Substitutions in a nanobody against an HPr family phosphocarrier protein

The target is an HPr family phosphocarrier protein from a Lachnospiraceae bacterium.

Target sequence: MTDIPVLLNDKDQIEKFVQINSSLECQVDVSDGRISINGKSIIGLLSLSLFDPLHVSLIGENINVSKVVSAYKKYNLIA

Starting nanobody, numbered sequentially along the chain: QVQLVESGGGLVQPGGSLRLSCAASGFTFSILIMGWYRQAPGKQRELVARFSSNGRTMYADSVKGRFTISGDNAKNTVYLQMNSLKPEDTAVYYCNALVFIRSSDSGIEDYWGQGTQVTVSS

Predicted starting complex, target first:
């Protein structure tokens, strides 16, 4: 499975991350190594430790992972 | 209404120390993370240190081992102890509070203090 390392350093990055994830048709799982949450949920994301890199998994068929990584890179979200 | 009040900035010689304080008042919502950012002239604002309501801390690599953030969650106050100061630490230091607000568009909002100048001259 995919494992995209992401680090969210400010409010704008948190917002952009959720916006990108919400635009995807696939399921987006985000983990801080302790728990996993729905990466399309701002409330869920706020339950994670935002002090360490997060682990993003894209779940589904025919996922264009490189396009998602490029979108994350555009807003400096890749750890 | 909502205020972040910074104090403790000033002029200091290299190797010196300063302690910054940031007190938050007027908040009717829970503050999730408080932190310090800094901006030197002509540079982008950068994260210095964070303190979460759970007591977790984070530091930028450039200040790790020299700066210590601490806080009193009951008073919504954070402190930044800055030791072994270098000319490179010269900047305006801003306090930031990240809050959860259920009714906001994104569910999160941040608030900024006015900034306090730290100057390390040699």
């Amino acid at each position: 499975m995919t494992d995209i390392p992401v680090l969210l350093n400010d409010k704008d990055q948190i917002e952009k991350f959720v916006q990108i994830n919400s635009s995807l048709e696939c399921q987006v799982d985000v983990s801080d190594g302790r728990i996993s949450i729905n990466g399309k949920s701002i409330i869920g994301l706020l339950s994670l430790s935002l002090f360490d890199p997060l682990h993003v998994s894209l779940i589904g068929e025919n996922i264009n992972v490189s396009k998602v990584v490029s979108a994350y890179k555009k807003y400096n979200l890749i750890a | 209404q909502v205020q972040l009040v910074e104090s403790g900035g000033g002029l200091v010689q290299p190797g010196g120390s300063l302690r910054l304080s940031c007190a938050a008042s007027g908040f009717t919502f829970s503050i999730l993370i408080m932190g310090w950012y800094r901006q030197a002239p002509g540079k982008q604002r950068e994260l210095v240190a964070r303190f979460s309501s759970n007591g977790r801390t984070m530091y930028a690599d450039s200040v790790k081992g020299r700066f210590t953030i601490s806080g009193d969650n009951a008073k919504n106050t954070v402190y930044l102890q800055m030791n072994s100061l270098k000319p490179e630490d010269t900047a305006v230091y801003y306090c930031n509070a990240l809050v959860f607000i259920r009714s906001s568009d994104s569910g999160i909002e941040d608030y900024w203090g006015q900034g306090t100048q730290v100057t390390v001259s040699s």

Nothing here is measured in a laboratory; all structures and outcomes are computed predictions.

1. With S52R/I108V, predicted binding deteriorates relative to the parent, meaning the best design so far, here the starting nanobody. The substitutions put a long cation in CDR2 and shorten a hydrophobic side chain in CDR3. Neither design has a reliable pose, so contacts cannot explain the decline.

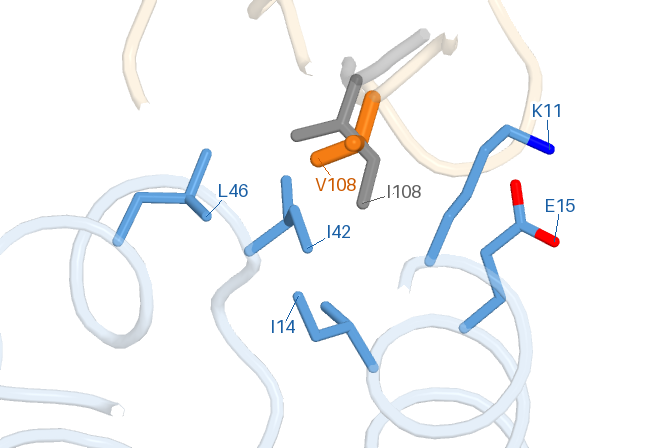
I108V near target Lys11, Ile14, Glu15, Ile42 and Leu46, with the old side chain gray, the new one orange and target residues blue. Throughout, dashed lines are the polar contacts of just the one model drawn; the discussion ignores those that don't recur across predictions.

2. All told, the F51Y/D110I variant is predicted to bind more weakly than the parent. It adds a hydroxyl to an aromatic ring in CDR2 and exchanges a CDR3 acid for a branched hydrocarbon. Its placement on the target remains uncertain.

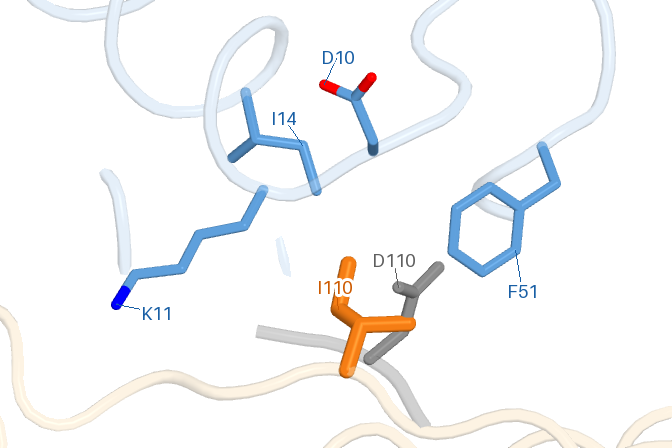
D110I near target Asp10, Lys11, Ile14 and Phe51, with the old binder laid onto the new pose.

3. Once S52R/D110S is made, the binder is expected to grip the target more loosely than the parent does. Both substitutions make it more positive, again without yielding a dependable pose. Arg52 has now appeared in two weaker variants, though never alone.

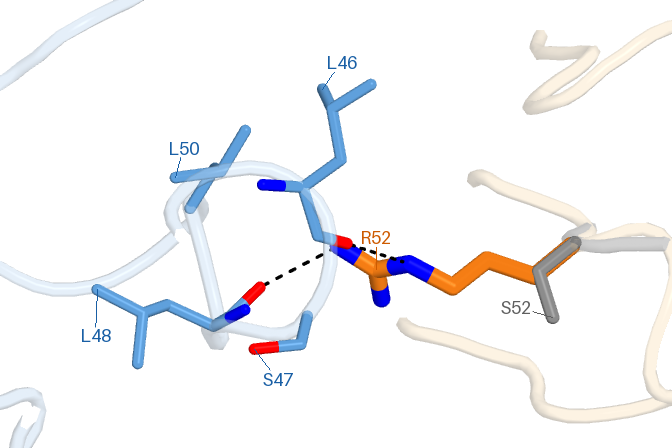
S52R near target Leu46, Ser47, Leu48 and Leu50, with the old binder laid onto the new pose.

4. With L32I/R56Q, predicted binding improves greatly, and a well-defined pose emerges. In CDR1, Ile32 rests against Leu46 in a target helix. In CDR2, Gln56 lies against target loop residues Ser49 and Phe51, and hydrogen bonds to target Asp52 and the backbone of target Leu50 and Phe51. A glutamine amide can both donate and accept hydrogen bonds, whereas arginine's side chain only donates, which may explain the fit. The two contributions cannot be separated, and both substitutions are carried forward.

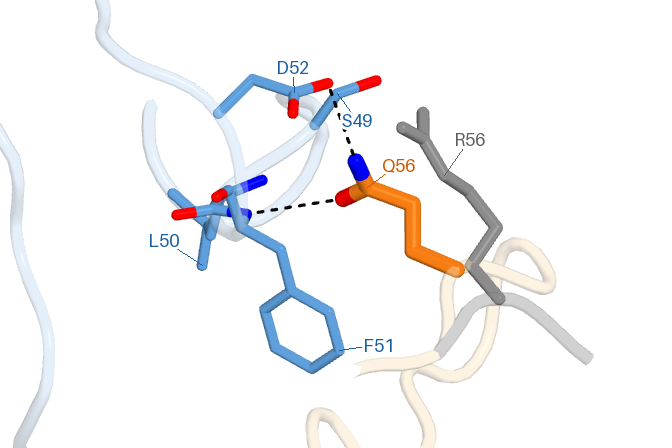
R56Q beside target Ser49, Leu50, Phe51 and Asp52.

5. Overall, the F51Y/I108P variant is predicted to bind more weakly than the new parent. Binder position 51 only grazes target Phe51 with either ring. In the parent, Ile108 of CDR3 spans a helical patch formed by target Lys11, Ile14, Glu15, Ile42 and Leu46. Pro108 reaches only Glu15 and Ile42, and binder Ser106 loses its hydrogen bond and packing with Glu15. The compact, rigid proline probably covers the patch poorly and may reshape the loop.

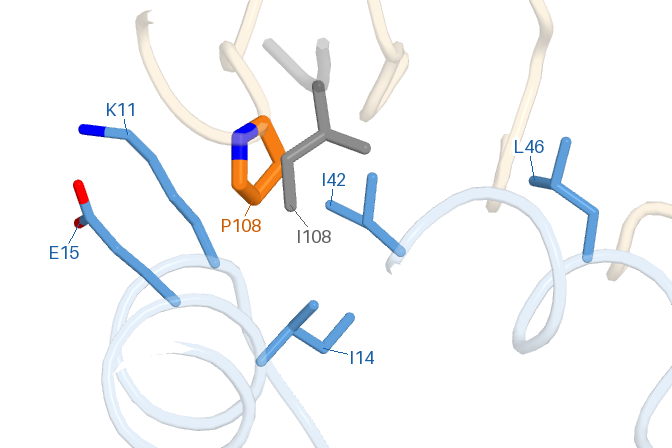
I108P against target Lys11, Ile14, Glu15, Ile42 and Leu46.

6. Once F51L/F100Y is made, the binder is expected to hold the target more tightly. Binder Leu51 stays at the margin of target Phe51, and Tyr100 in CDR3 covers target Ile43 and Leu46, as Phe100 does in the parent. An aromatic ring suits these hydrophobic side chains, but the unchanged contacts leave the gain unexplained. Both substitutions are retained.

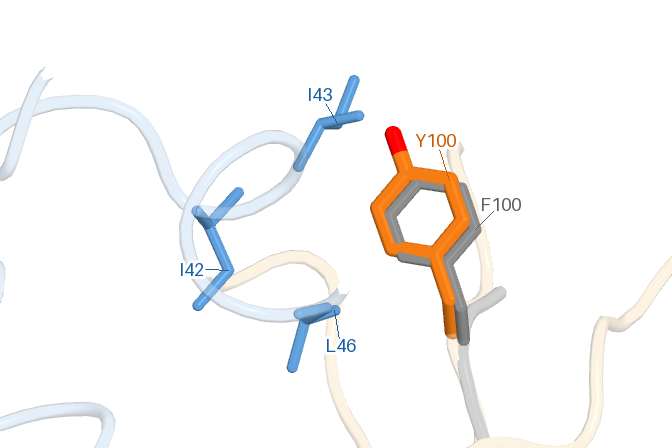
F100Y beside target Ile42, Ile43 and Leu46.

7. With L51E/I108M, predicted binding deteriorates. Binder Glu51 makes the same marginal contact as leucine, and Met108 meets the same target residues as isoleucine. The contacts reveal no cause, although a charge at position 51 or the greater flexibility of methionine could carry a cost.

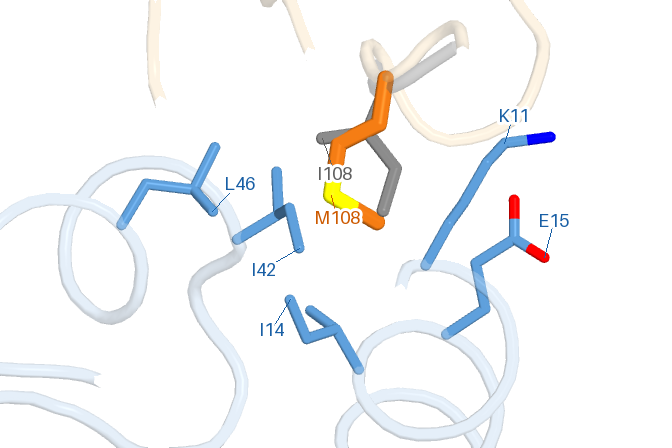
I108M against target Lys11, Ile14, Glu15, Ile42 and Leu46.

8. All told, the T57I/L98E variant is predicted to bind far more weakly, and its pose becomes unreliable. In the parent, Thr57 of CDR2 just brushes target Phe51, while Leu98 of CDR3 lies against target Lys11. Glutamate might seem a natural partner for lysine, but leucine may be using the lysine's hydrocarbon stem, where a charge would fit poorly. The more hydrophobic Ile57 could also contribute.

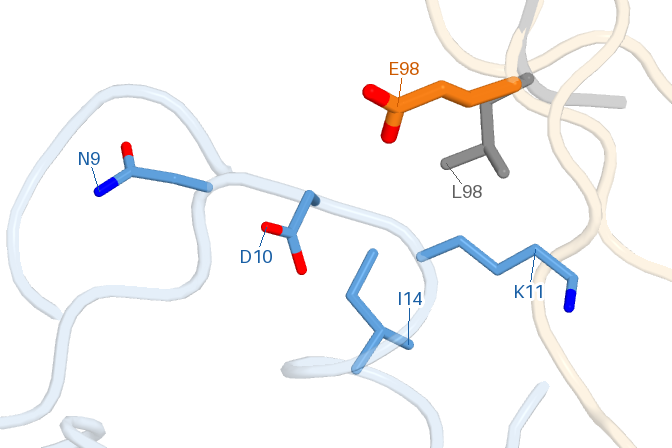
L98E near target Asn9, Asp10, Lys11 and Ile14, with the variant laid onto the earlier design's pose.

9. Once L51W/Q56Y is made, the binder is expected to grip much more loosely. Binder Trp51 gains no contact from its bulk. Tyr56 still lies against target Ser49 and Phe51 but makes none of glutamine's hydrogen bonds, and binder Ile108 loses contact with target Glu15. This suggests that packing alone cannot replace the amide at position 56.

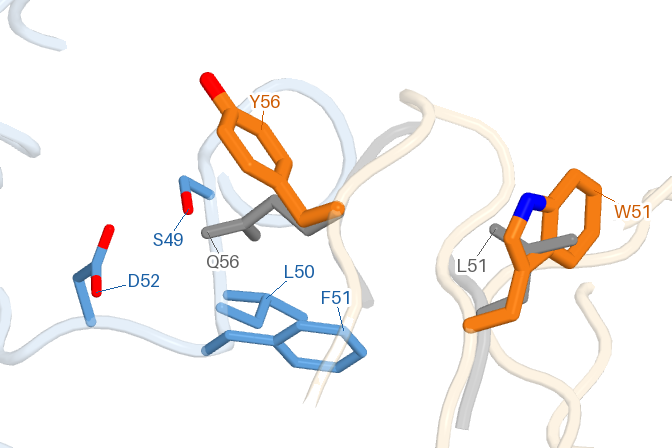
Q56Y and L51W near target Ser49, Leu50, Phe51 and Asp52.

10. With I33K/D110N, predicted binding deteriorates sharply, leaving no trustworthy pose. The parent's Ile33, in CDR1, packs against target Phe51, and its Asp110 against target Lys11. Lysine would bring a charge to a hydrophobic contact, while asparagine removes an acid beside a base. Either could matter, though the first seems the harsher change.

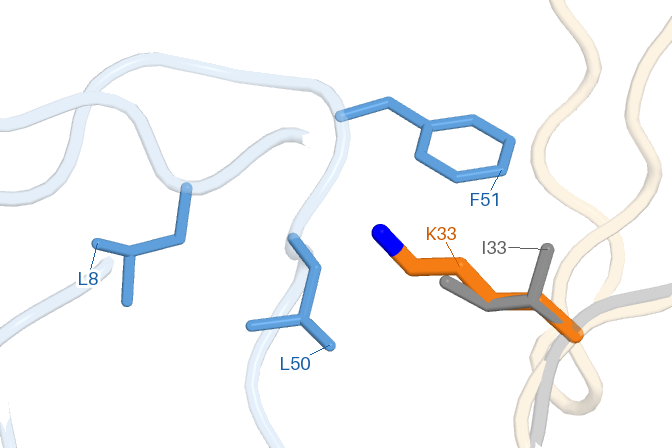
I33K near target Leu8, Leu50 and Phe51, with the variant laid onto the earlier design's pose.

11. Overall, the R50F/Q56M variant is predicted to bind far more weakly and cannot be placed with confidence. In the parent, Arg50 of CDR2 hydrogen bonds to the backbone of target Asn9 and lies against target Phe51. Phenylalanine and methionine cannot reproduce the polar bonds of Arg50 and Gln56, so the binder probably loses its anchors on two target loops at once.

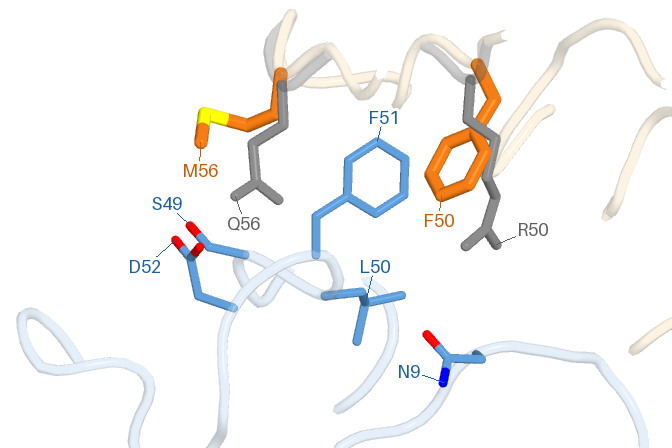
Q56M and R50F near target Asn9, Ser49, Leu50, Phe51 and Asp52, with the variant laid onto the earlier design's pose.

12. Once S52Q/I108Y is made, the binder is expected to hold the target much more loosely, with no settled pose. Both substitutions enlarge interface residues: the parent's Ser52 sits against target Phe51, and its Ile108 fills the helical patch. Crowding at either site is a plausible cause.

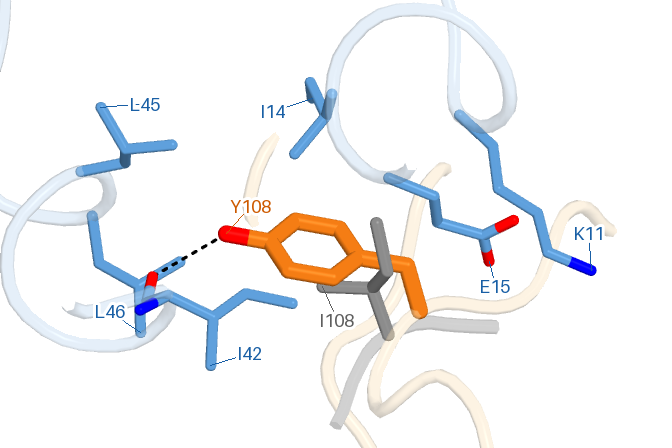
I108Y near target Lys11, Ile14, Glu15, Ile42, Leu45 and Leu46.

13. With M58Q/D105P, predicted binding improves. Gln58 in CDR2 keeps methionine's packing against target Phe51, and position 105 in CDR3 makes no lasting target contact before or after. Binder Arg50, however, gains a hydrogen bond to the side chain of target Asn9. The effect may be indirect, with glutamine helping to position Arg50 or proline stiffening CDR3. Both substitutions pass into the parent.

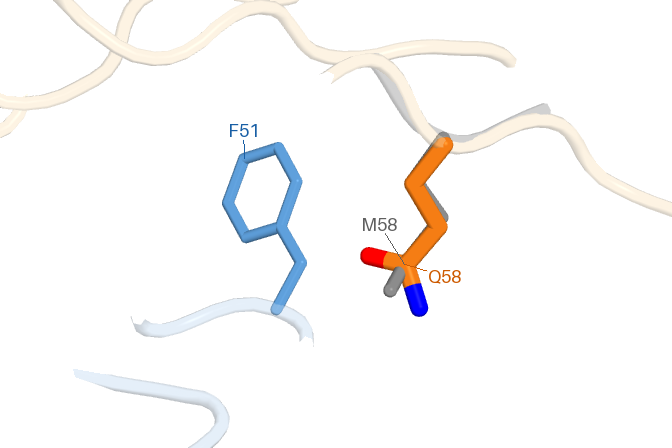
M58Q beside target Phe51.

14. All told, the L51I/L98M variant is predicted to bind more weakly. Binder Ile51 remains peripheral, while Met98 extends leucine's contact with target Lys11 to Asp10 and Ile14. Meanwhile, binder Gln56 loses its hydrogen bond to the backbone of target Leu50. The broader packing may come with a small shift that compromises this polar anchor.

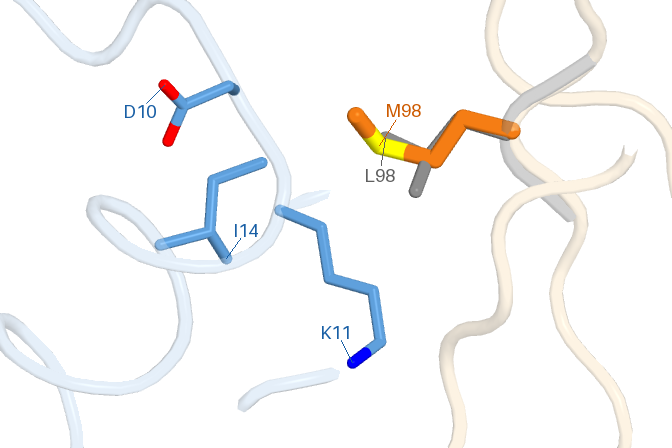
L98M against target Asp10, Lys11 and Ile14.

15. Once Q58L/I108L is made, the binder is expected to grip far more loosely. Leu58 still meets target Phe51, but Leu108 covers the helical patch without reaching target Glu15, and binder Arg50 loses its bond to the target Asn9 side chain. Isoleucine's branching near the backbone may matter at 108, as may polarity at 58.

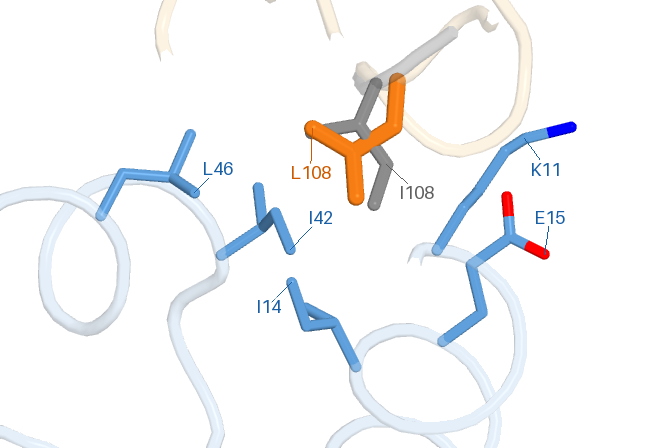
I108L against target Lys11, Ile14, Glu15, Ile42 and Leu46.

16. With T57S/D110T, predicted binding is essentially unchanged, and the parent is kept. Ser57 skims target Phe51 as threonine does, while Thr110 makes only slight contact with target Lys11, less than aspartate. The charge at 110 therefore seems dispensable, which points to Lys33 as the likelier problem in trial 10.

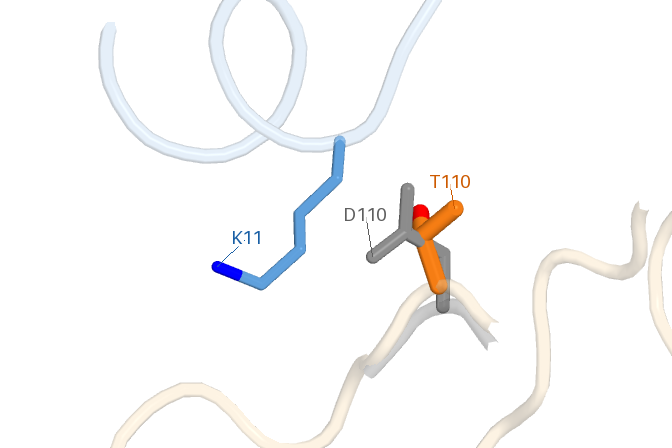
D110T beside target Lys11.

17. Overall, the Q56S/I108L variant is predicted to bind far more weakly. Ser56 touches only target Phe51 and is apparently too short to make glutamine's hydrogen bonds. As in trial 15, Leu108 misses target Glu15 and the bond from binder Arg50 to the target Asn9 side chain disappears, so the decline cannot be assigned to serine alone.

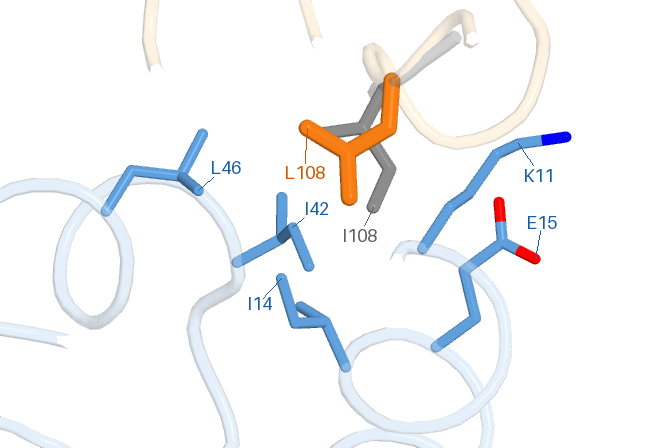
I108L near target Lys11, Ile14, Glu15, Ile42 and Leu46.

18. Once Q56H/Q58K is made, the binder is expected to hold the target much more loosely. Both new residues pack against target Phe51, but His56 loses the contact with target Ser49 and all of glutamine's hydrogen bonds. Binder Arg50 again loses its bond to the target Asn9 side chain, perhaps disturbed by the added charge of Lys58. Histidine is polar, but its ring seems unable to match the amide's geometry.

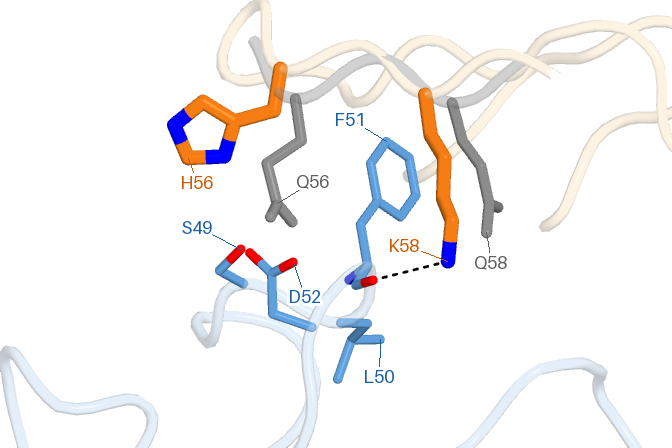
Q56H and Q58K near target Ser49, Leu50, Phe51 and Asp52.

The best design overall comes from trial 13 and carries L32I/F51L/R56Q/M58Q/F100Y/D105P. It has a confidently modelled interface and is predicted to bind far better than the starting nanobody.

Final sequence: QVQLVESGGGLVQPGGSLRLSCAASGFTFSIIIMGWYRQAPGKQRELVARLSSNGQTQYADSVKGRFTISGDNAKNTVYLQMNSLKPEDTAVYYCNALVYIRSSPSGIEDYWGQGTQVTVSS

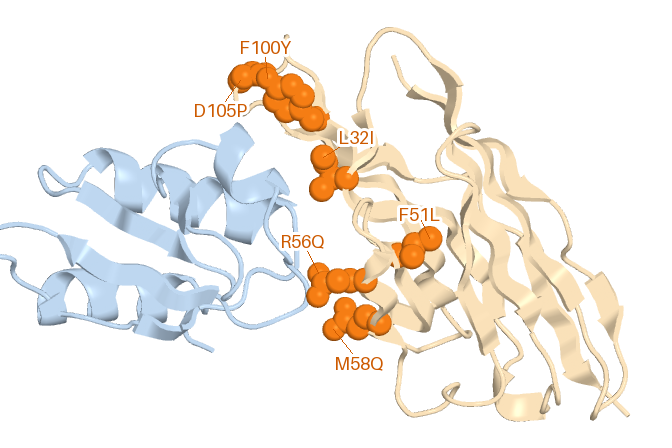
The final complex, with the target pale blue, the binder pale orange and side chains that differ from the start as orange spheres.

The predictions favor a binder that pairs hydrogen bonds to the target's loops with hydrophobic cover of its helices, although every preference is inferred from paired substitutions. On the loops, they favor the Gln56 amide for target Asp52 and the Leu50 and Phe51 backbone, and Arg50 for target Asn9. The ring of target Phe51 is best surrounded by hydrophobic Ile33, small Ser52 and neutral Gln58. On the helices, they favor branched Ile108 across target Lys11, Ile14, Glu15, Ile42 and Leu46, with the Ser106 hydroxyl bonding to Glu15. Leu98 lies against target Lys11, Ile32 against Leu46, and aromatic Tyr100 against Ile43 and Leu46.

Binder positions 57 and 110 appear to tolerate small polar residues, and the best design has leucine at the peripheral position 51 and proline at 105. The predictions argue against replacing Gln56, Arg50 or Ile108, even with similar side chains in the case of Ile108, and against enlarging Ser52 or introducing charge at 33, 58 or 98. Extra packing does not appear to repay the loss of a hydrogen bond to the target's loops.